User: A methionine at the very tip of the target chain forms part of this binding site. The target is the Chloroflexota UPF0235 protein EHM70_12450, and the binder is a nanobody.

Target sequence: MKGAALAVRVTPRASRNEIVEVLTDGTVKVRLTAPPVEGKANDALVDFLSNVLEVPPSRIEIVAGSTGRDKLVSIIDMDAETVHAKILQHLS

Starting nanobody: EVQVVESGGGLVQPGGSLRLSCAASGFGDDFTFEFIGWYRQAPGNQHERVAIIDEDGNTEYPDSVKGRFTISRDNAKNTGYLQMNSLKSEDTAVYYCATIFRKRGRLLYEYWGQGTQVTVSS

Predicted starting complex, target first:
Amino acid sequence: MKGAALAVRVTPRASRNEIVEVLTDGTVKVRLTAPPVEGKANDALVDFLSNVLEVPPSRIEIVAGSTGRDKLVSIIDMDAETVHAKILQHLS
Amino acid sequence: EVQVVESGGGLVQPGGSLRLSCAASGFGDDFTFEFIGWYRQAPGNQHERVAIIDEDGNTEYPDSVKGRFTISRDNAKNTGYLQMNSLKSEDTAVYYCATIFRKRGRLLYEYWGQGTQVTVSS
């Protein structure tokens, strides 16, 4: 089984859900409306990425950093190049 | 070609121990290991994450295995390990190694092995 991952930095309590930038090391900065409560921010991130990547939430898992703002996210059954392209398409 | 292969599964009595290995090959010089994770799946259940270790050696375990399972890695051999002690019948499952690698640049790739069976039975 093959997939991809994303390094994500989350800013909670934003005015809208959005991808802000992709850093030089590949970290994706994301703003979420969800409060900085463990579980809620993580659920919101999974839902947001599900919409961005156009995959069911069941294919997305936060595998590291669940209690912090810096997270490693697993995406199964989508290659890394496709994930990156979809991220860039949603960059404002 | 990138390959991830698990080994070390088998049949063991309750209270026993097993050590699983996860050998990764085919990456060349341009890849950096980010994470190694062990997952398990019993018939009729979803995948359960049982251990992860990052490049810096930080580990995480769910309560179901904490204190009994230990993940480690040998970067020189591109190999991860899962030491499983005090095994219980509920630990019976196929165990999968998932690896996340960064190719030179920004992209993160995830590869899973085919799995190794662990059966805990008296």

How do they meet?

Reply: The structures and binding outcomes here are computational estimates, and none has been measured. Numbering is sequential along each chain, with no antibody scheme.

The binder's Leu108, Glu110 and Trp112 pair backbone to backbone with target Ala5, Gly3 and Met1. Binder Phe35 and Ile100 rest on target Leu72, binder Leu107 and Tyr109 lie against a target helix, and framework Arg49 forms a salt bridge with target Glu61.

User: How does the first round, F35Y, E55Y and R106L, fare against the start?

Reply: It is predicted to fare better and becomes the current lead. In CDR3, Leu106 only grazes target Leu23 to Gly26, where arginine rested on Gly26. CDR1's Tyr35 keeps a ring on target Leu72, and CDR2's position 55 still makes no lasting contact. Binder Tyr39 and Arg49 gain contacts with target Val63. No single edit can take the credit.

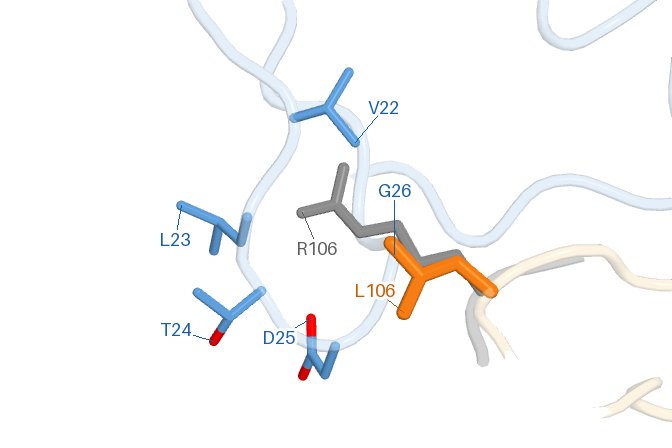
R106L beside target Val22 to Gly26, with the old side chain gray, the new one orange and the target blue. In every panel, a dashed line is a polar contact in that particular model; a bond that most other predictions lack is treated as absent in the text.

User: Up, down or flat: how do I100Y and L106R affect binding?

Reply: Down, by prediction, so the lead stays. In CDR3, Tyr100 meets target Ala5 and Leu72 as isoleucine does, and the restored Arg106 skims the target loop. The ring may fit less well or the charge may be unwelcome, but the two cannot be separated.

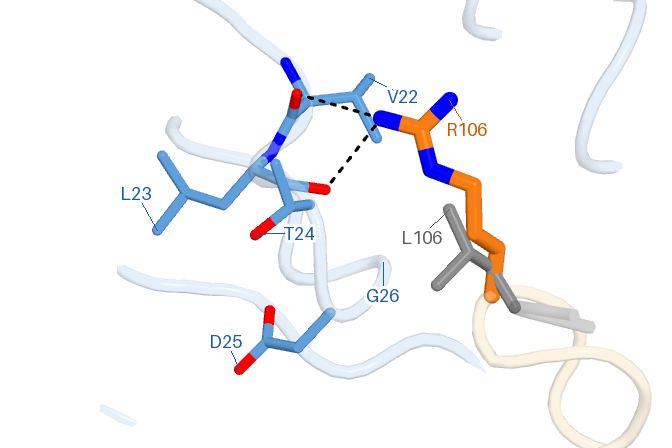
L106R beside target Val22 to Gly26.

User: What affinity change is expected from I52L and L108A?

Reply: A large predicted decrease, so both are dropped. In the lead, CDR2's Ile52 covers target Val63 and Ala64, and CDR3's Leu108 covers target Ala5 and Leu6. Alanine would bury less of that nonpolar strand, though the variant cannot be placed reliably enough to check.

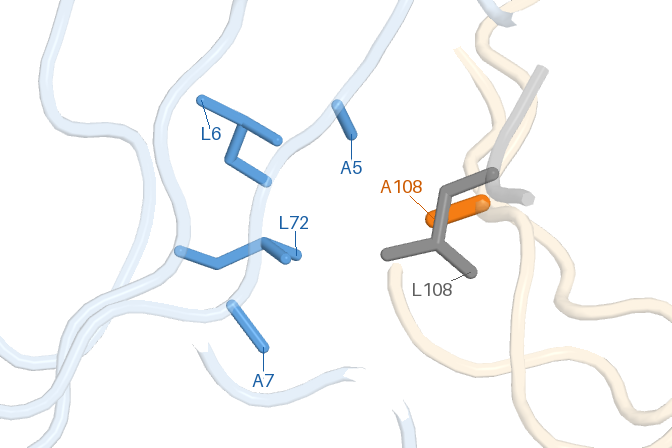
L108A with target Ala5, Leu6, Ala7 and Leu72.

User: If I52L and L107T were the only differences from the current lead, would binding remain the same?

Reply: No, it is predicted to decrease, and neither is kept. Binder Leu52 retains target Ala64 but loses Val63. Binder Thr107 meets target Ala80, whereas leucine reaches Glu81 and His84. Reduced packing at either patch could be responsible.

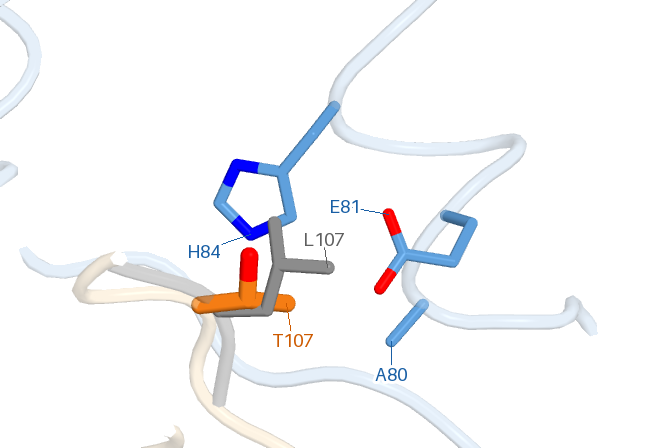
L107T with target Ala80, Glu81 and His84.

User: How do D56E, T59A and R102K fare?

Reply: About equally in the predictions, so the lead is unchanged. CDR2 positions 56 and 59 have no stable target contact before or after. In CDR3, Lys102 keeps arginine's hydrogen bond to the backbone of target Asp25, suggesting that either long, positive donor serves.

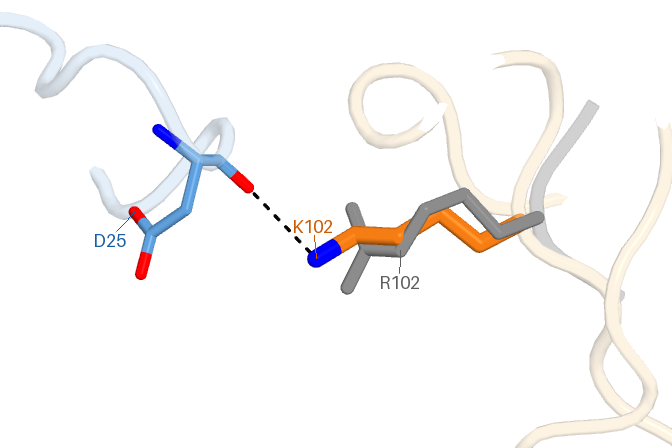
R102K with target Asp25.

User: Up, down or flat for E60L and L106Q?

Reply: Down, as modelled, and both are set aside. CDR2's Glu60 lies against target Ala64 and hydrogen-bonds to the Gly65 backbone, while leucine does neither. Binder Tyr39 and Arg49 also release target Val63. Binder Gln106 adds hydrogen bonds to the backbone of target Leu23 and Thr24, apparently without making up the difference.

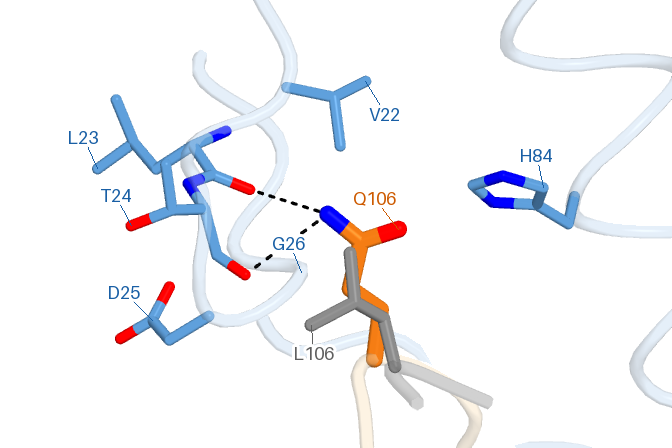
L106Q with target Val22 to Gly26 and His84.

User: What is the expected affinity change for Y109P and Y111E?

Reply: A large computed decrease, so the lead stands. In CDR3, Tyr109 lies on target Ala80 and Glu81 and hydrogen-bonds to the latter, while proline meets target Gly3 and Ala4 instead. Binder Glu111 loses tyrosine's contact with target Lys2 despite the complementary charge. The nanobody shifts, perhaps because the rings help seat it or because proline constrains the backbone.

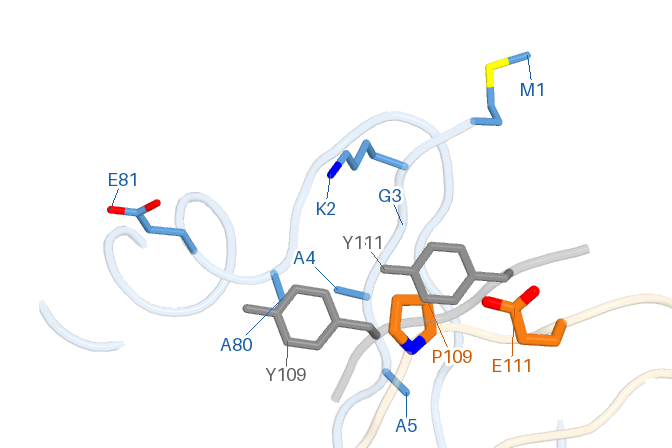
Y109P and Y111E with target Met1 to Ala5, Ala80 and Glu81.

User: Would binding stay the same with just Y35S, L108I and Y109H?

Reply: No, it is expected to fall sharply, and none carries forward. The binder's small Ser35 scarcely reaches target Leu72, and its His109 keeps target Ala80 but loses Glu81. Binder Ile108 preserves leucine's contacts, so the missing tyrosines are the likelier causes.

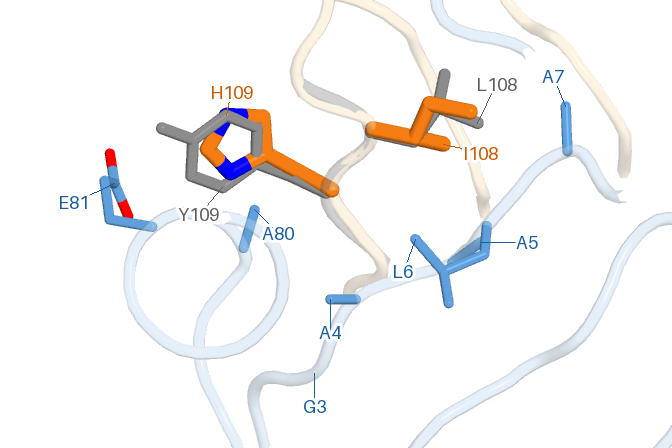
L108I and Y109H with target Gly3 to Ala7, Ala80 and Glu81.

User: How does D29S compare with the current lead?

Reply: It is predicted to fare about equally and is not adopted. Neither side chain at this CDR1 position steadily engages the target, which may be why the charge matters little.

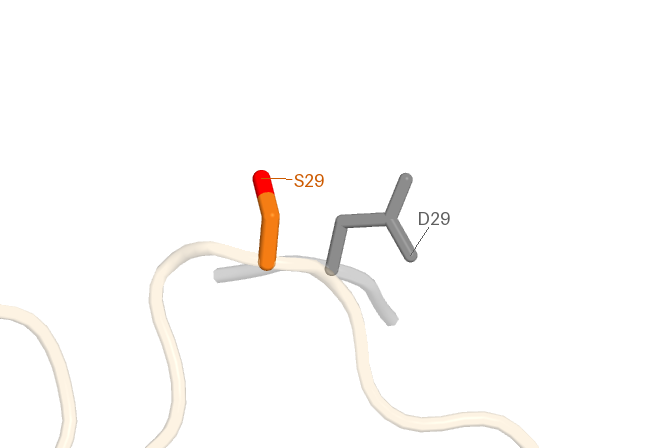
D29S, with no target residue near enough to draw.

User: Do R102S, L106Y and L108V send binding up or down, or leave it flat?

Reply: Far down, by prediction, so the lead holds. The variant has no dependable bound structure. Binder Ser102 may be too short to reach target Asp25, and binder Val108 may cover less of target Ala5 and Leu6, but the bulkier Tyr106 in the same loop could also contribute.

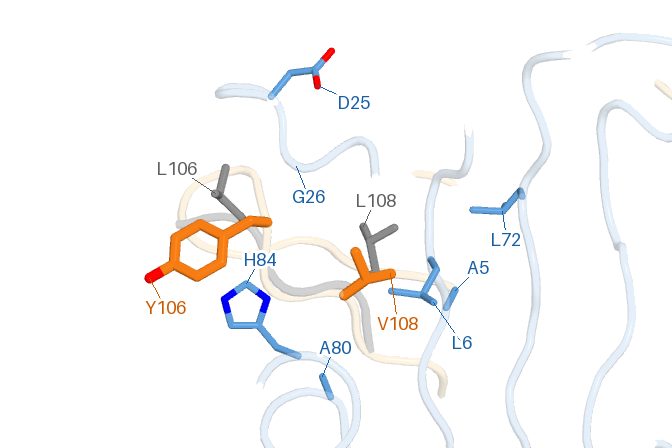
L108V and L106Y with target Ala5, Leu6, Asp25, Gly26, Leu72, Ala80 and His84.

User: What should Y109W and E110Y do to affinity?

Reply: A decrease is predicted, and both are discarded. Binder Trp109 spreads over target Asp79 to Glu81 but loses the hydrogen bond to Glu81. Binder Tyr110 keeps its backbone pairing with target Gly3, yet only leans on target Ser74, where glutamate hydrogen-bonds. Extra packing seems a poor substitute for these polar contacts.

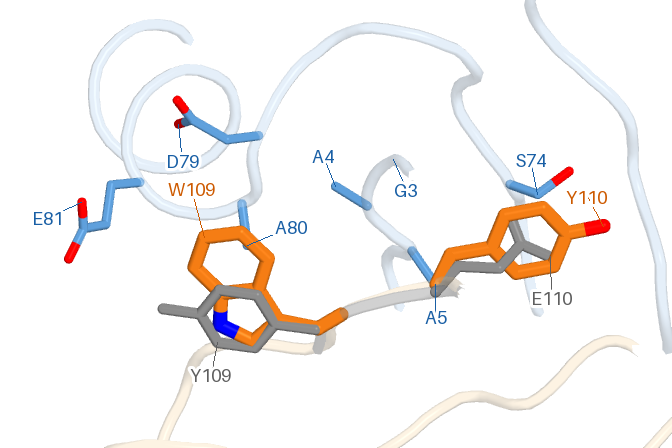
E110Y and Y109W with target Gly3 to Ala5, Ser74 and Asp79 to Glu81.

User: With only F33V and K103N, would binding remain the same?

Reply: No, it is predicted to increase, and this becomes the current lead. Neither CDR1's position 33 nor CDR3's position 103 holds a target contact before or after, so the contacts do not explain the gain.

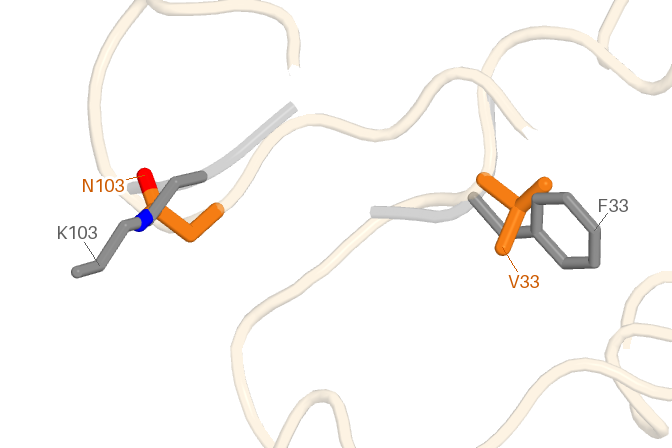
F33V and K103N, with no target residue close enough to show.

User: How does a round with Y35Q and I100Y fare?

Reply: Far worse in the predictions, so neither stays. Both binder positions still meet target Leu72, and position 100 still meets target Ala5, but binder Tyr109 loses its packing against target Glu81. Polar glutamine may suit the nonpolar patch poorly. I100Y also appears in an earlier setback, though never alone.

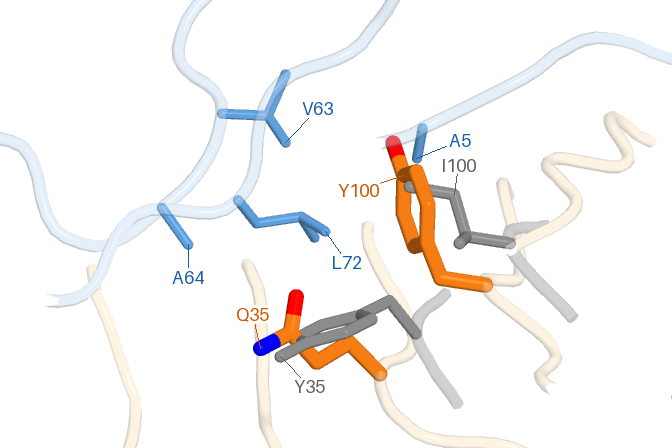
I100Y and Y35Q with target Ala5, Val63, Ala64 and Leu72.

User: Up, down or flat with I100R and L106S?

Reply: Steeply down, as computed, leaving the lead in place. Binder Arg100 merely brushes target Ala5, Val63, Leu72 and Ser74, and binder Ser106 loosens leucine's contact with target Asp25 and Gly26. Replacing isoleucine's snug fit with a charge on a largely nonpolar surface is plausibly costly.

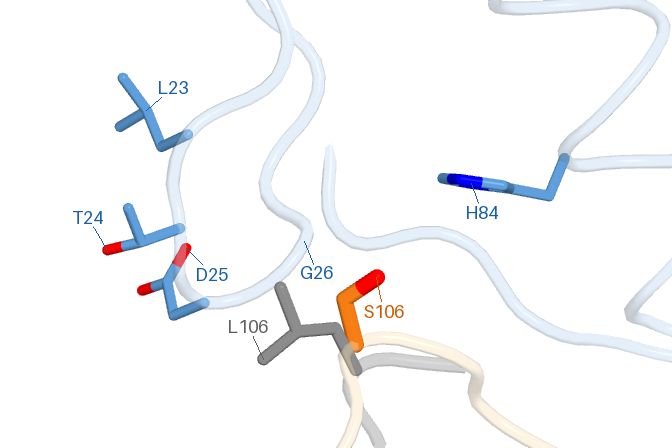
L106S with target Leu23 to Gly26 and His84.

User: What is the expected affinity change for T59A alone?

Reply: A predicted increase, making it the current lead. Neither threonine nor alanine at this CDR2 position has a lasting target contact. Binder Trp112 gains packing against target Ile76, so the effect may be indirect. The same edit showed no benefit alongside D56E and R102K on an earlier lead, suggesting that context matters.

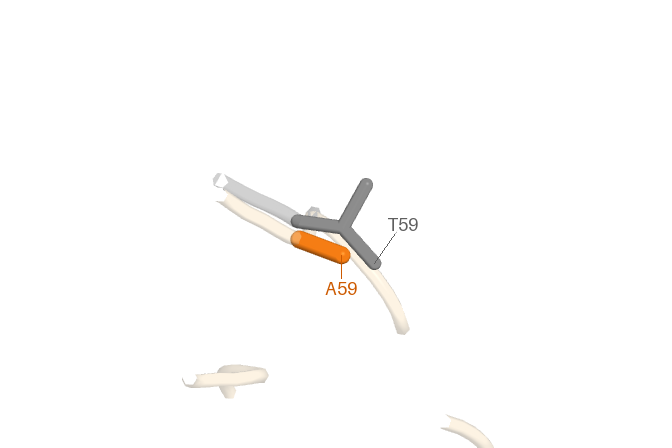
T59A, with no target residue within drawing range.

User: If E110W were the only difference, would binding hold steady?

Reply: No, a large drop is predicted, so glutamate stays. Binder Trp110 keeps the backbone pairing, spreads across target Met1 to Ala4, Ser74 and Ile76, and hydrogen-bonds to the Ala4 backbone. However, the hydrogen bond to target Ser74 disappears, and binder Trp112 leaves target Ile76. The large ring seems to displace interactions worth more than those it adds.

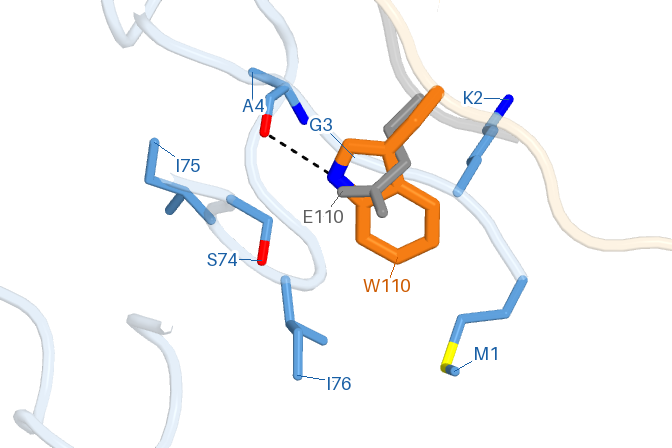
E110W with target Met1 to Ala4 and Ser74 to Ile76.

User: How do E60R, L108T and Y109K fare against the current lead?

Reply: Far worse, as modelled, and all are dropped. Binder Arg60 trades target Ala64 and Gly65 for a hydrogen bond to the Ile62 backbone. Binder Thr108 loses the backbone pairing with target Ala5, and binder Lys109 misses target Glu81 despite its opposite charge. The whole nanobody moves, so blame is hard to divide.

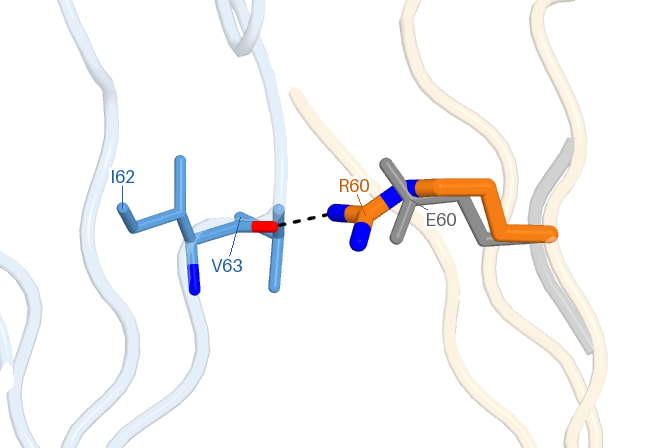
E60R with target Ile62 and Val63, the old binder overlaid on the new pose.

User: Up, down or flat for D54N, L106G and E110L?

Reply: Down, by prediction, so the lead remains. CDR2's position 54 stays without a firm contact, and binder Gly106 has no side chain to lay on target Asp25 and Gly26. Binder Leu110 retains target Gly3 and Ala4 but cannot hydrogen-bond to Ser74, again suggesting that this bond matters.

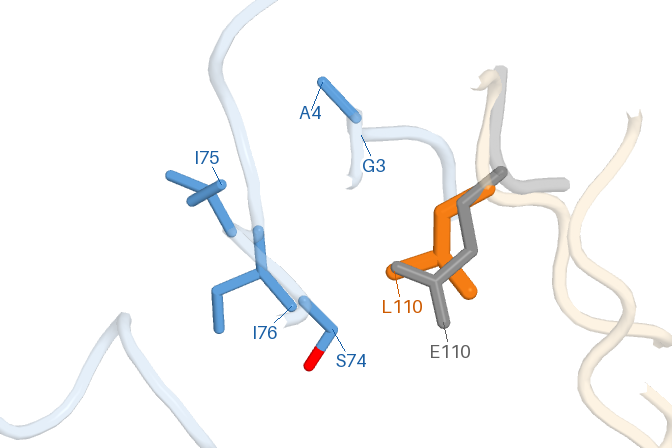
E110L with target Gly3, Ala4 and Ser74 to Ile76.

User: Which design is best overall?

Reply: The one carrying F33V, F35Y, E55Y, T59A, K103N and R106L. It is predicted to bind far better than the start, with a confidently modelled interface.

Final sequence: EVQVVESGGGLVQPGGSLRLSCAASGFGDDFTVEYIGWYRQAPGNQHERVAIIDYDGNAEYPDSVKGRFTISRDNAKNTGYLQMNSLKSEDTAVYYCATIFRNRGLLLYEYWGQGTQVTVSS

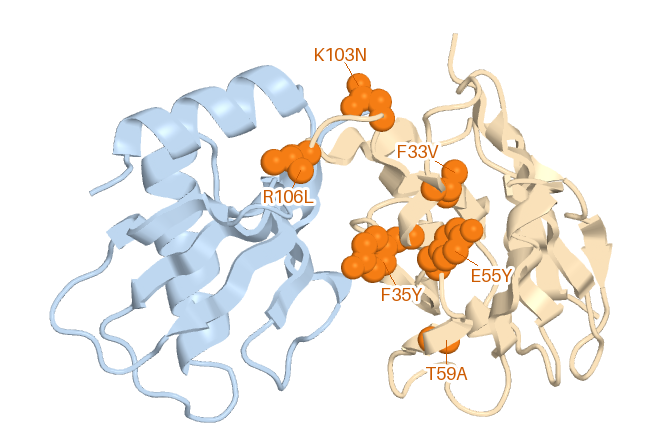
The final complex, with the target pale blue, the binder pale orange and side chains that differ from the start as orange spheres.

User: What does this target want from a binder?

Reply: The predictions favor backbone pairing from binder positions 108, 110 and 112 to target Ala5, Gly3 and Met1. Along that binder stretch, they favor leucine at 108 for nonpolar cover, tyrosine at 109 to pack and hydrogen-bond at target Glu81, and glutamate at 110 to bond with target Ser74.

Around it, they favor the binder's aromatic Tyr35 and aliphatic Ile100 over target Leu72, its Ile52 on target Val63, its Leu107 on the target helix, and its Glu60 as an acceptor for the target Gly65 backbone. Binder Arg49 and Trp112 also carry contacts, though neither is ever edited.

They disfavor bulky or nonpolar replacements at binder position 110, a ring or charge at 100, smaller side chains at 35, 107 and 108, and replacing Tyr109 or Glu60. Most of these preferences are inferred from combined edits, with E110W the only isolated loss. The predicted gains come from keeping this core chemistry while changing positions at or beyond the edge of the interface.